# A minibinder against an EthD domain, mutation by mutation

We started from an 82-residue helical minibinder that lay with its third helix across the helices, strands and loops of its target, an EthD domain-containing protein from Diaporthales. Every structure and outcome here was predicted computationally, and none was verified by experiment.

Target sequence: MSTTPQLLVTILYPSVEGATFDLEYYNNKHLPLVAEKWGKHGLTSYYVADLRGAPGPYSIQSTIIWEGSIETFQRAATEDGAEVHADVANFSSEKPIALVGPVVKSQI

Starting binder: GMTKKELEEYEKRLIEMVKELGDEKLYDEYIEALKEYKASLKLYEKVGKEGFTDEESAAAFIAGMDYEYYGGLIEKRLKERQ

Folding the sequences together gives this model.
Amino acid sequence: MSTTPQLLVTILYPSVEGATFDLEYYNNKHLPLVAEKWGKHGLTSYYVADLRGAPGPYSIQSTIIWEGSIETFQRAATEDGAEVHADVANFSSEKPIALVGPVVKSQI
Amino acid sequence: GMTKKELEEYEKRLIEMVKELGDEKLYDEYIEALKEYKASLKLYEKVGKEGFTDEESAAAFIAGMDYEYYGGLIEKRLKERQ
């Protein structure tokens, strides 16, 4: 049995009036930066969904699968996250919202 | 690296630049994020001794993310004025 916890970190970018999001920059510049900084820690995979084709309060959703506890993620983000978080202003006019939670069930 | 005083002066400059931009909402948001970030930094004095609870870890992550986002946004806005 695995004793290593898993974590979902979901980042949501608001679609309020006037908001902008540069998906090309996100995919080609930001995400490679994220992988470079956090791939050596607990980051195992991530998924990006483009929500702009349907009504709703968010334009883009990204979910990171992390091998570790919330503390291990927080420490990795503190150690190697400043550049990642500062880069967000280059592609999103709006502050992202983060949802962080341990995985309580998964199925392959 | 920068001394503590040099970091404080940098933060003061960013605050003044946000005021000069005339964006009261951005100013209020940056000040709140800065307060939360400074509170989270005090937890790091205890990192090697006590560790973080899950609640402290989540709050510290969010505080750092928000603070760094606003720093990036202010820097971007300054470049656009040049």

Let's walk along that third helix. At its beginning, binder D54, S57 and A60, with F52 from the preceding loop, covered target I70, E71 and Q74. Next, binder F61 nestled among target F73, Q74, A77, H85, A98 and V100, and binder M65 met target H85, P96 and A98. Binder D66 formed a salt bridge with target K95, which also touched binder Y69 and Y70. At the far end, binder L73 and K76 rested against target A89.

Each variant was built on and compared with the reference, meaning the best design up to that point.

## 1. F61D

F61D was strongly disfavored by the calculation. The binder's phenylalanine had occupied a largely nonpolar site that included target F73, A77, A98 and V100, and with aspartate the binder could not be placed reliably. Burying a carboxylate there would probably cost its hydration and offer little in return.

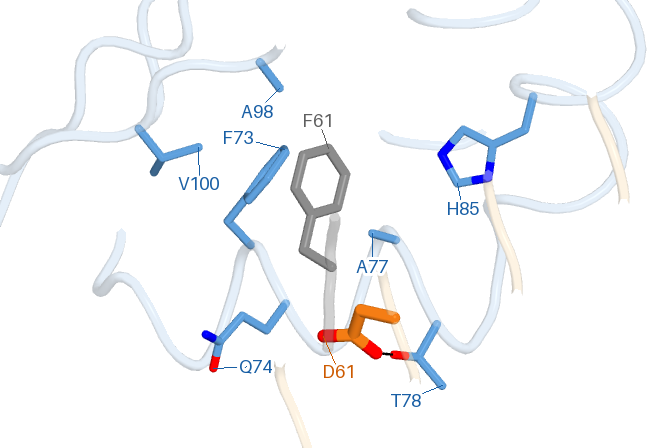
Binder mutation F61D, with the old side chain in gray, the new one in orange and target residues, including F73, H85 and V100, in blue. Throughout, dashed lines are the polar contacts of just the one model drawn; the text counts only contacts that most of the models share.

## 2. G72F/K76F

With G72F/K76F, predicted binding was greatly reduced. Binder G72 had just grazed target A86 and A89, while binder K76 lay against target A89 and N90. No dependable complex emerged. A ring in place of glycine may have crowded the interface, but we could not separate that from the loss of lysine.

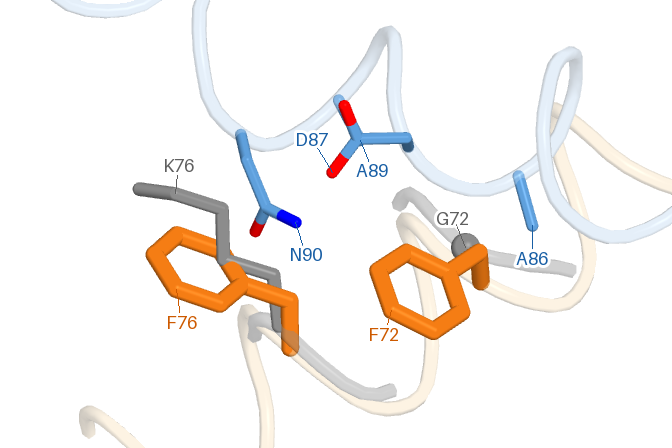
G72F/K76F laid onto the reference pose, near target A86, A89 and N90.

## 3. Y44F/D66G

The predicted effect of Y44F/D66G was large and negative. Binder Y44, in the second helix, had only brushed target Q74, whereas binder D66 had paired with target K95. The variant's placement was uncertain. Glycine removed the charge and may also have loosened the helix, making it the likelier culprit, though it was not tested alone.

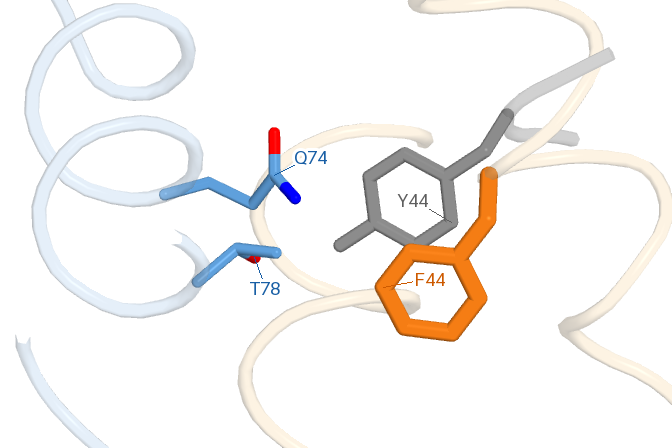
Y44F superimposed on the reference pose, beside target Q74 and T78.

## 4. D66A

D66A was predicted to bind more weakly. Alanine could not form the salt bridge to target K95, and the binder no longer had a well-defined position. Since alanine suits helices well, this result pointed to the missing carboxylate more than to a disturbed backbone.

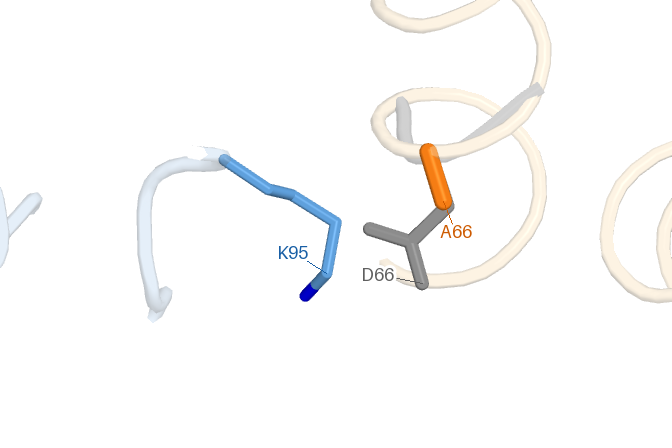
D66A opposite target K95.

## 5. M65I/E68I

M65I/E68I was predicted to destabilize the complex severely. Binder M65 had reached target H85, P96 and A98, and binder E68 had touched target A82. The isoleucines gave no convincing arrangement. Their stiff, branched side chains may have fitted poorly where flexible ones had lain, and either could have been responsible.

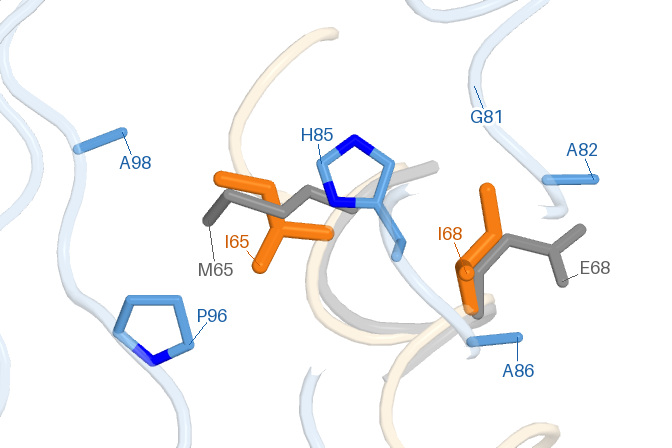
M65I/E68I with target A82, H85, P96 and A98.

## 6. K76R

K76R left predicted binding essentially unchanged. Arginine kept the lysine's contacts with target A89 and N90, adding hydrogen bonds to N90 and to the backbone of A89. Such bonds at an interface's edge compete with water, which may explain the lack of gain. The mutation was not carried forward.

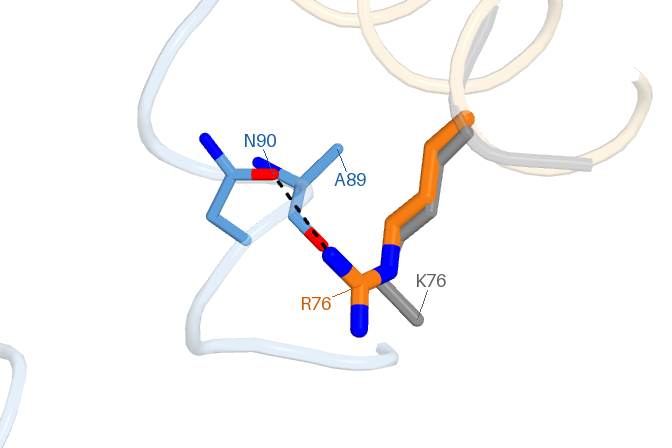
K76R next to target A89 and N90.

## 7. F61H/Y69N

The calculation heavily disfavored F61H/Y69N. Binder Y69 had lain against target V88, A89, E94 and K95 and hydrogen-bonded to the backbone of target S93. Asparagine was probably too short to do the same, while histidine brought polarity into the site around target F73. With both changed and no trustworthy complex, their contributions remained unresolved.

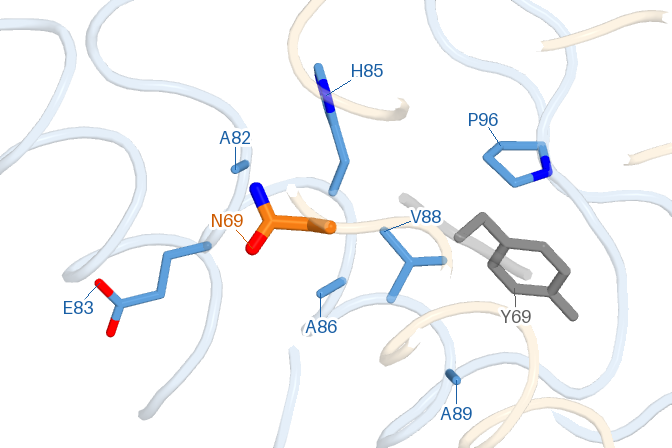
Y69N overlaid on the reference pose, with target H85, V88, A89 and P96.

## 8. F61S

For F61S, the predicted effect was negative, though less so than for aspartate. The ring's contacts with target F73, H85 and their neighbors gave way to an uncertain binding mode. A small polar side chain plausibly suited this nonpolar site poorly, while costing less than a charge.

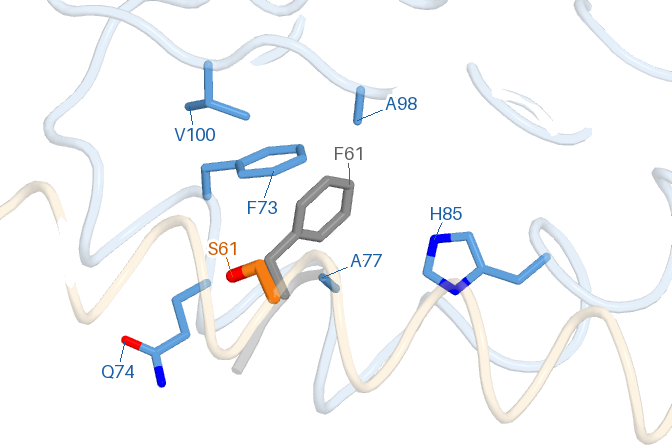
F61S among target F73, A77, H85 and A98.

## 9. G64E/Y69R

G64E/Y69R was predicted to bind far more weakly. Binder G64 had lightly touched target H85, and binder Y69 had sat beside target K95. The variant had no reliable placement. Glutamate may have lacked room, or arginine may have been repelled by the lysine. The starting design was still the reference.

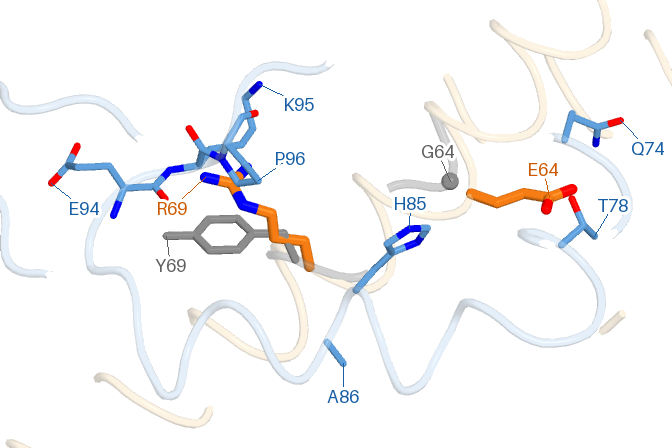
G64E/Y69R laid onto the reference pose, near target H85, E94 and K95.

## 10. Y44I/K49I

With Y44I/K49I, predicted binding was improved. Binder position 44 skimmed target Q74 both before and after. In the binder's loop, however, K49 had made no lasting contact, and I49 now leaned on target E71, Q74 and R75, presumably against the carbon portions of those polar side chains.

Neighboring binder E50 gained a salt bridge to target R75, although it also approached the like-charged target E71, and binder F61 lost contact with target Q74. The loop seemed the likelier source of the gain, but neither mutation was isolated. Both entered the new reference.

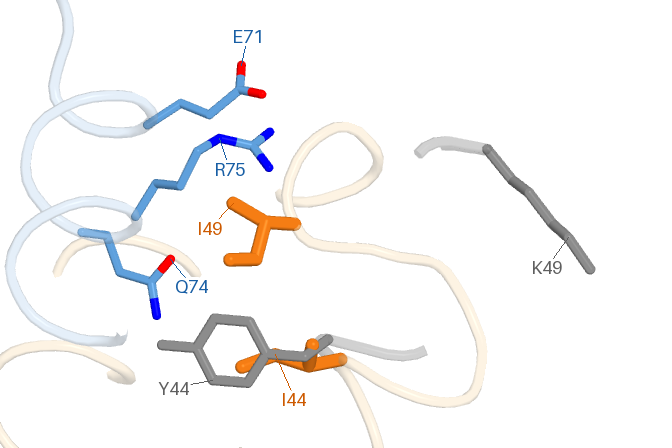
Y44I/K49I with target E71, Q74 and R75, the old binder laid onto the new pose.

## 11. S57R/D66A

S57R/D66A was predicted to destabilize the complex greatly. Binder S57 had fitted against target I70 and Q74, where arginine may have been too bulky, and D66A again removed the partner of target K95. The resulting structure was too uncertain to show which mattered more.

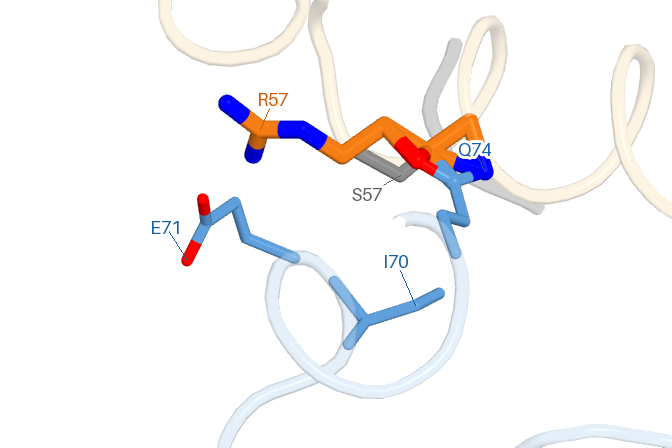
S57R facing target I70, E71 and Q74.

## 12. F61L/G72L

Predicted binding was sharply reduced by F61L/G72L, and no credible complex was found. Leucine kept binder position 61 nonpolar, but its branched shape may have fitted poorly between target F73 and H85. Alternatively, the trouble lay in enlarging binder G72 beside target A86 and A89, a feature shared with variant 2.

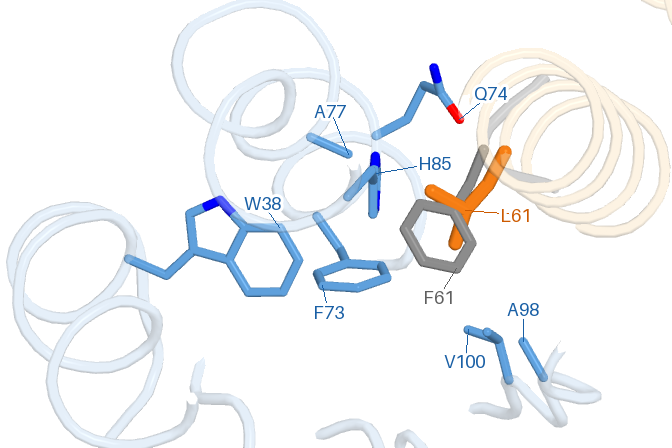
F61L surrounded by target W38, F73, H85 and V100.

## 13. E68G

E68G was strongly favored by the calculation and was carried into the reference. The binder's glutamate had pressed against target A82 and H85, whereas glycine made only glancing contact with target H85 and A86. Elsewhere, the backbone of binder F61 gained a hydrogen bond to target Q74, and binder Y69 gained one to the backbone of target E94. Binder S57 lost touch with target Q74.

Why would removing a side chain help? The glutamate's bulk or charge may have kept the helix from seating well, at a cost greater than glycine's usual penalty in a helix.

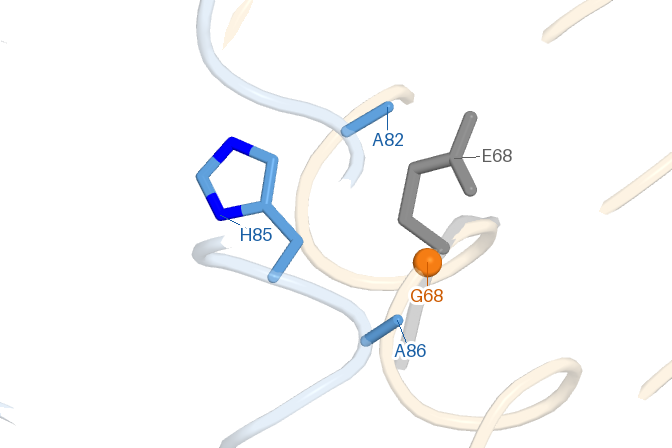
E68G beside target A82, H85 and A86.

## 14. A58I/L78M

A58I/L78M was predicted to bind more tightly, and it became the reference. Binder A58 had scarcely reached target I70, while isoleucine engaged both I70 and V100. Binder position 78 had no persistent target contact in either form. Binder I49 and S57 picked up contact with target Q74 as binder A60 lost it, and S57 left target I70. Better hydrophobic filling by I58 was the natural explanation, although a contribution from M78 could not be excluded.

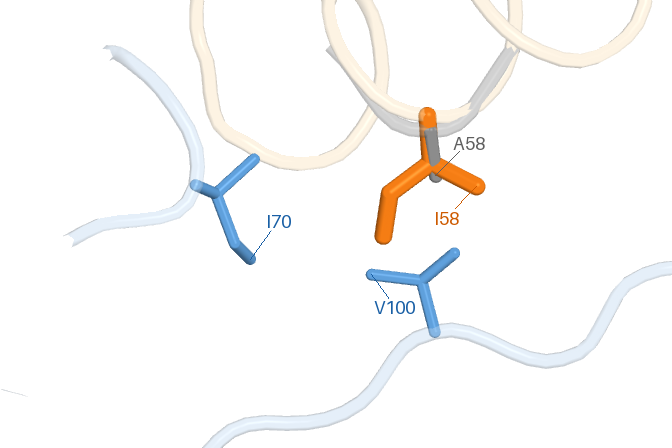
A58I with target I70 and V100.

## 15. F61A

The predicted effect of F61A was about neutral, and the reference kept its phenylalanine. The ring had touched target F73, A77, H85 and A98, of which alanine retained only F73. Binder I49 gained contact with target E71, the backbone of binder G64 hydrogen-bonded to target H85, and binder Y69 lost contact with target P96.

The ring was therefore dispensable in this background. Perhaps polarity had been the problem with aspartate and serine, or perhaps the intervening mutations had made the interface more tolerant.

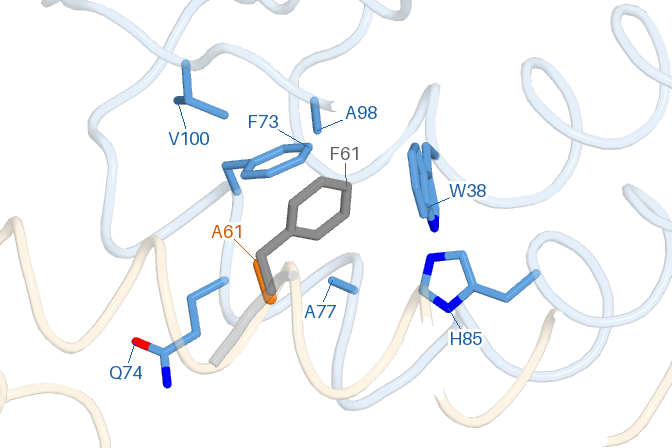
F61A among target F73, A77, H85 and A98.

## 16. E50L/D66A

E50L/D66A had a strongly negative predicted effect. Binder L50 rested against target E71, removing the like-charge pairing but giving up the salt bridge to target R75. Binder A66 hardly reached target K95. Losing both charge pairs probably outweighed any relief from repulsion.

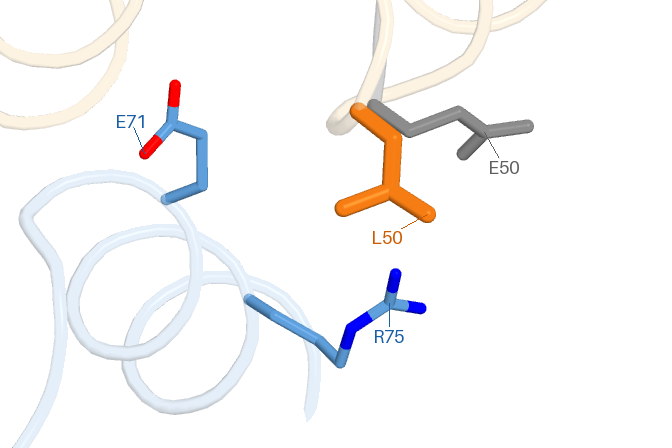
E50L near target E71 and R75.

## The best design and what the target wants

The best design was variant 14, carrying Y44I/K49I/A58I/E68G/L78M. It was predicted to bind far more tightly than the start, with a confidently modelled interface.

Final binder: GMTKKELEEYEKRLIEMVKELGDEKLYDEYIEALKEYKASLKLIEKVGIEGFTDEESIAAFIAGMDYGYYGGLIEKRMKERQ

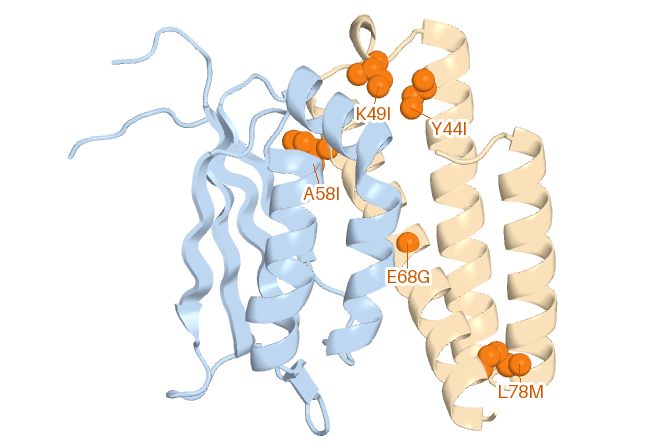
The whole final complex, with the target in pale blue, the binder in pale orange and the side chains that differ from the start as orange spheres.

So what should we take away? The predictions favored a binder helix with a nonpolar face: I58 against target I70 and V100, F61 against target F73 and H85, and M65 against target P96 and A98. Alanine also served at binder position 61 in the final background. Binder Y69 combined ring contacts with hydrogen bonds to the target backbone from S92 to E94, and the nonpolar binder I49 extended the interface to target Q74, R75 and T78. Binder positions 49, 58, 65 and 69 were changed only alongside other mutations, so their preferences remained inferences.

The calculations also favored an acidic binder residue at 66, facing target K95, and possibly another at 50, facing target R75. They preferred glycine to glutamate at binder position 68. They disfavored aspartate or serine at binder position 61, every variant that removed D66, and every pair that enlarged binder S57, G64 or G72, where small side chains appeared to let the helix lie close to the target.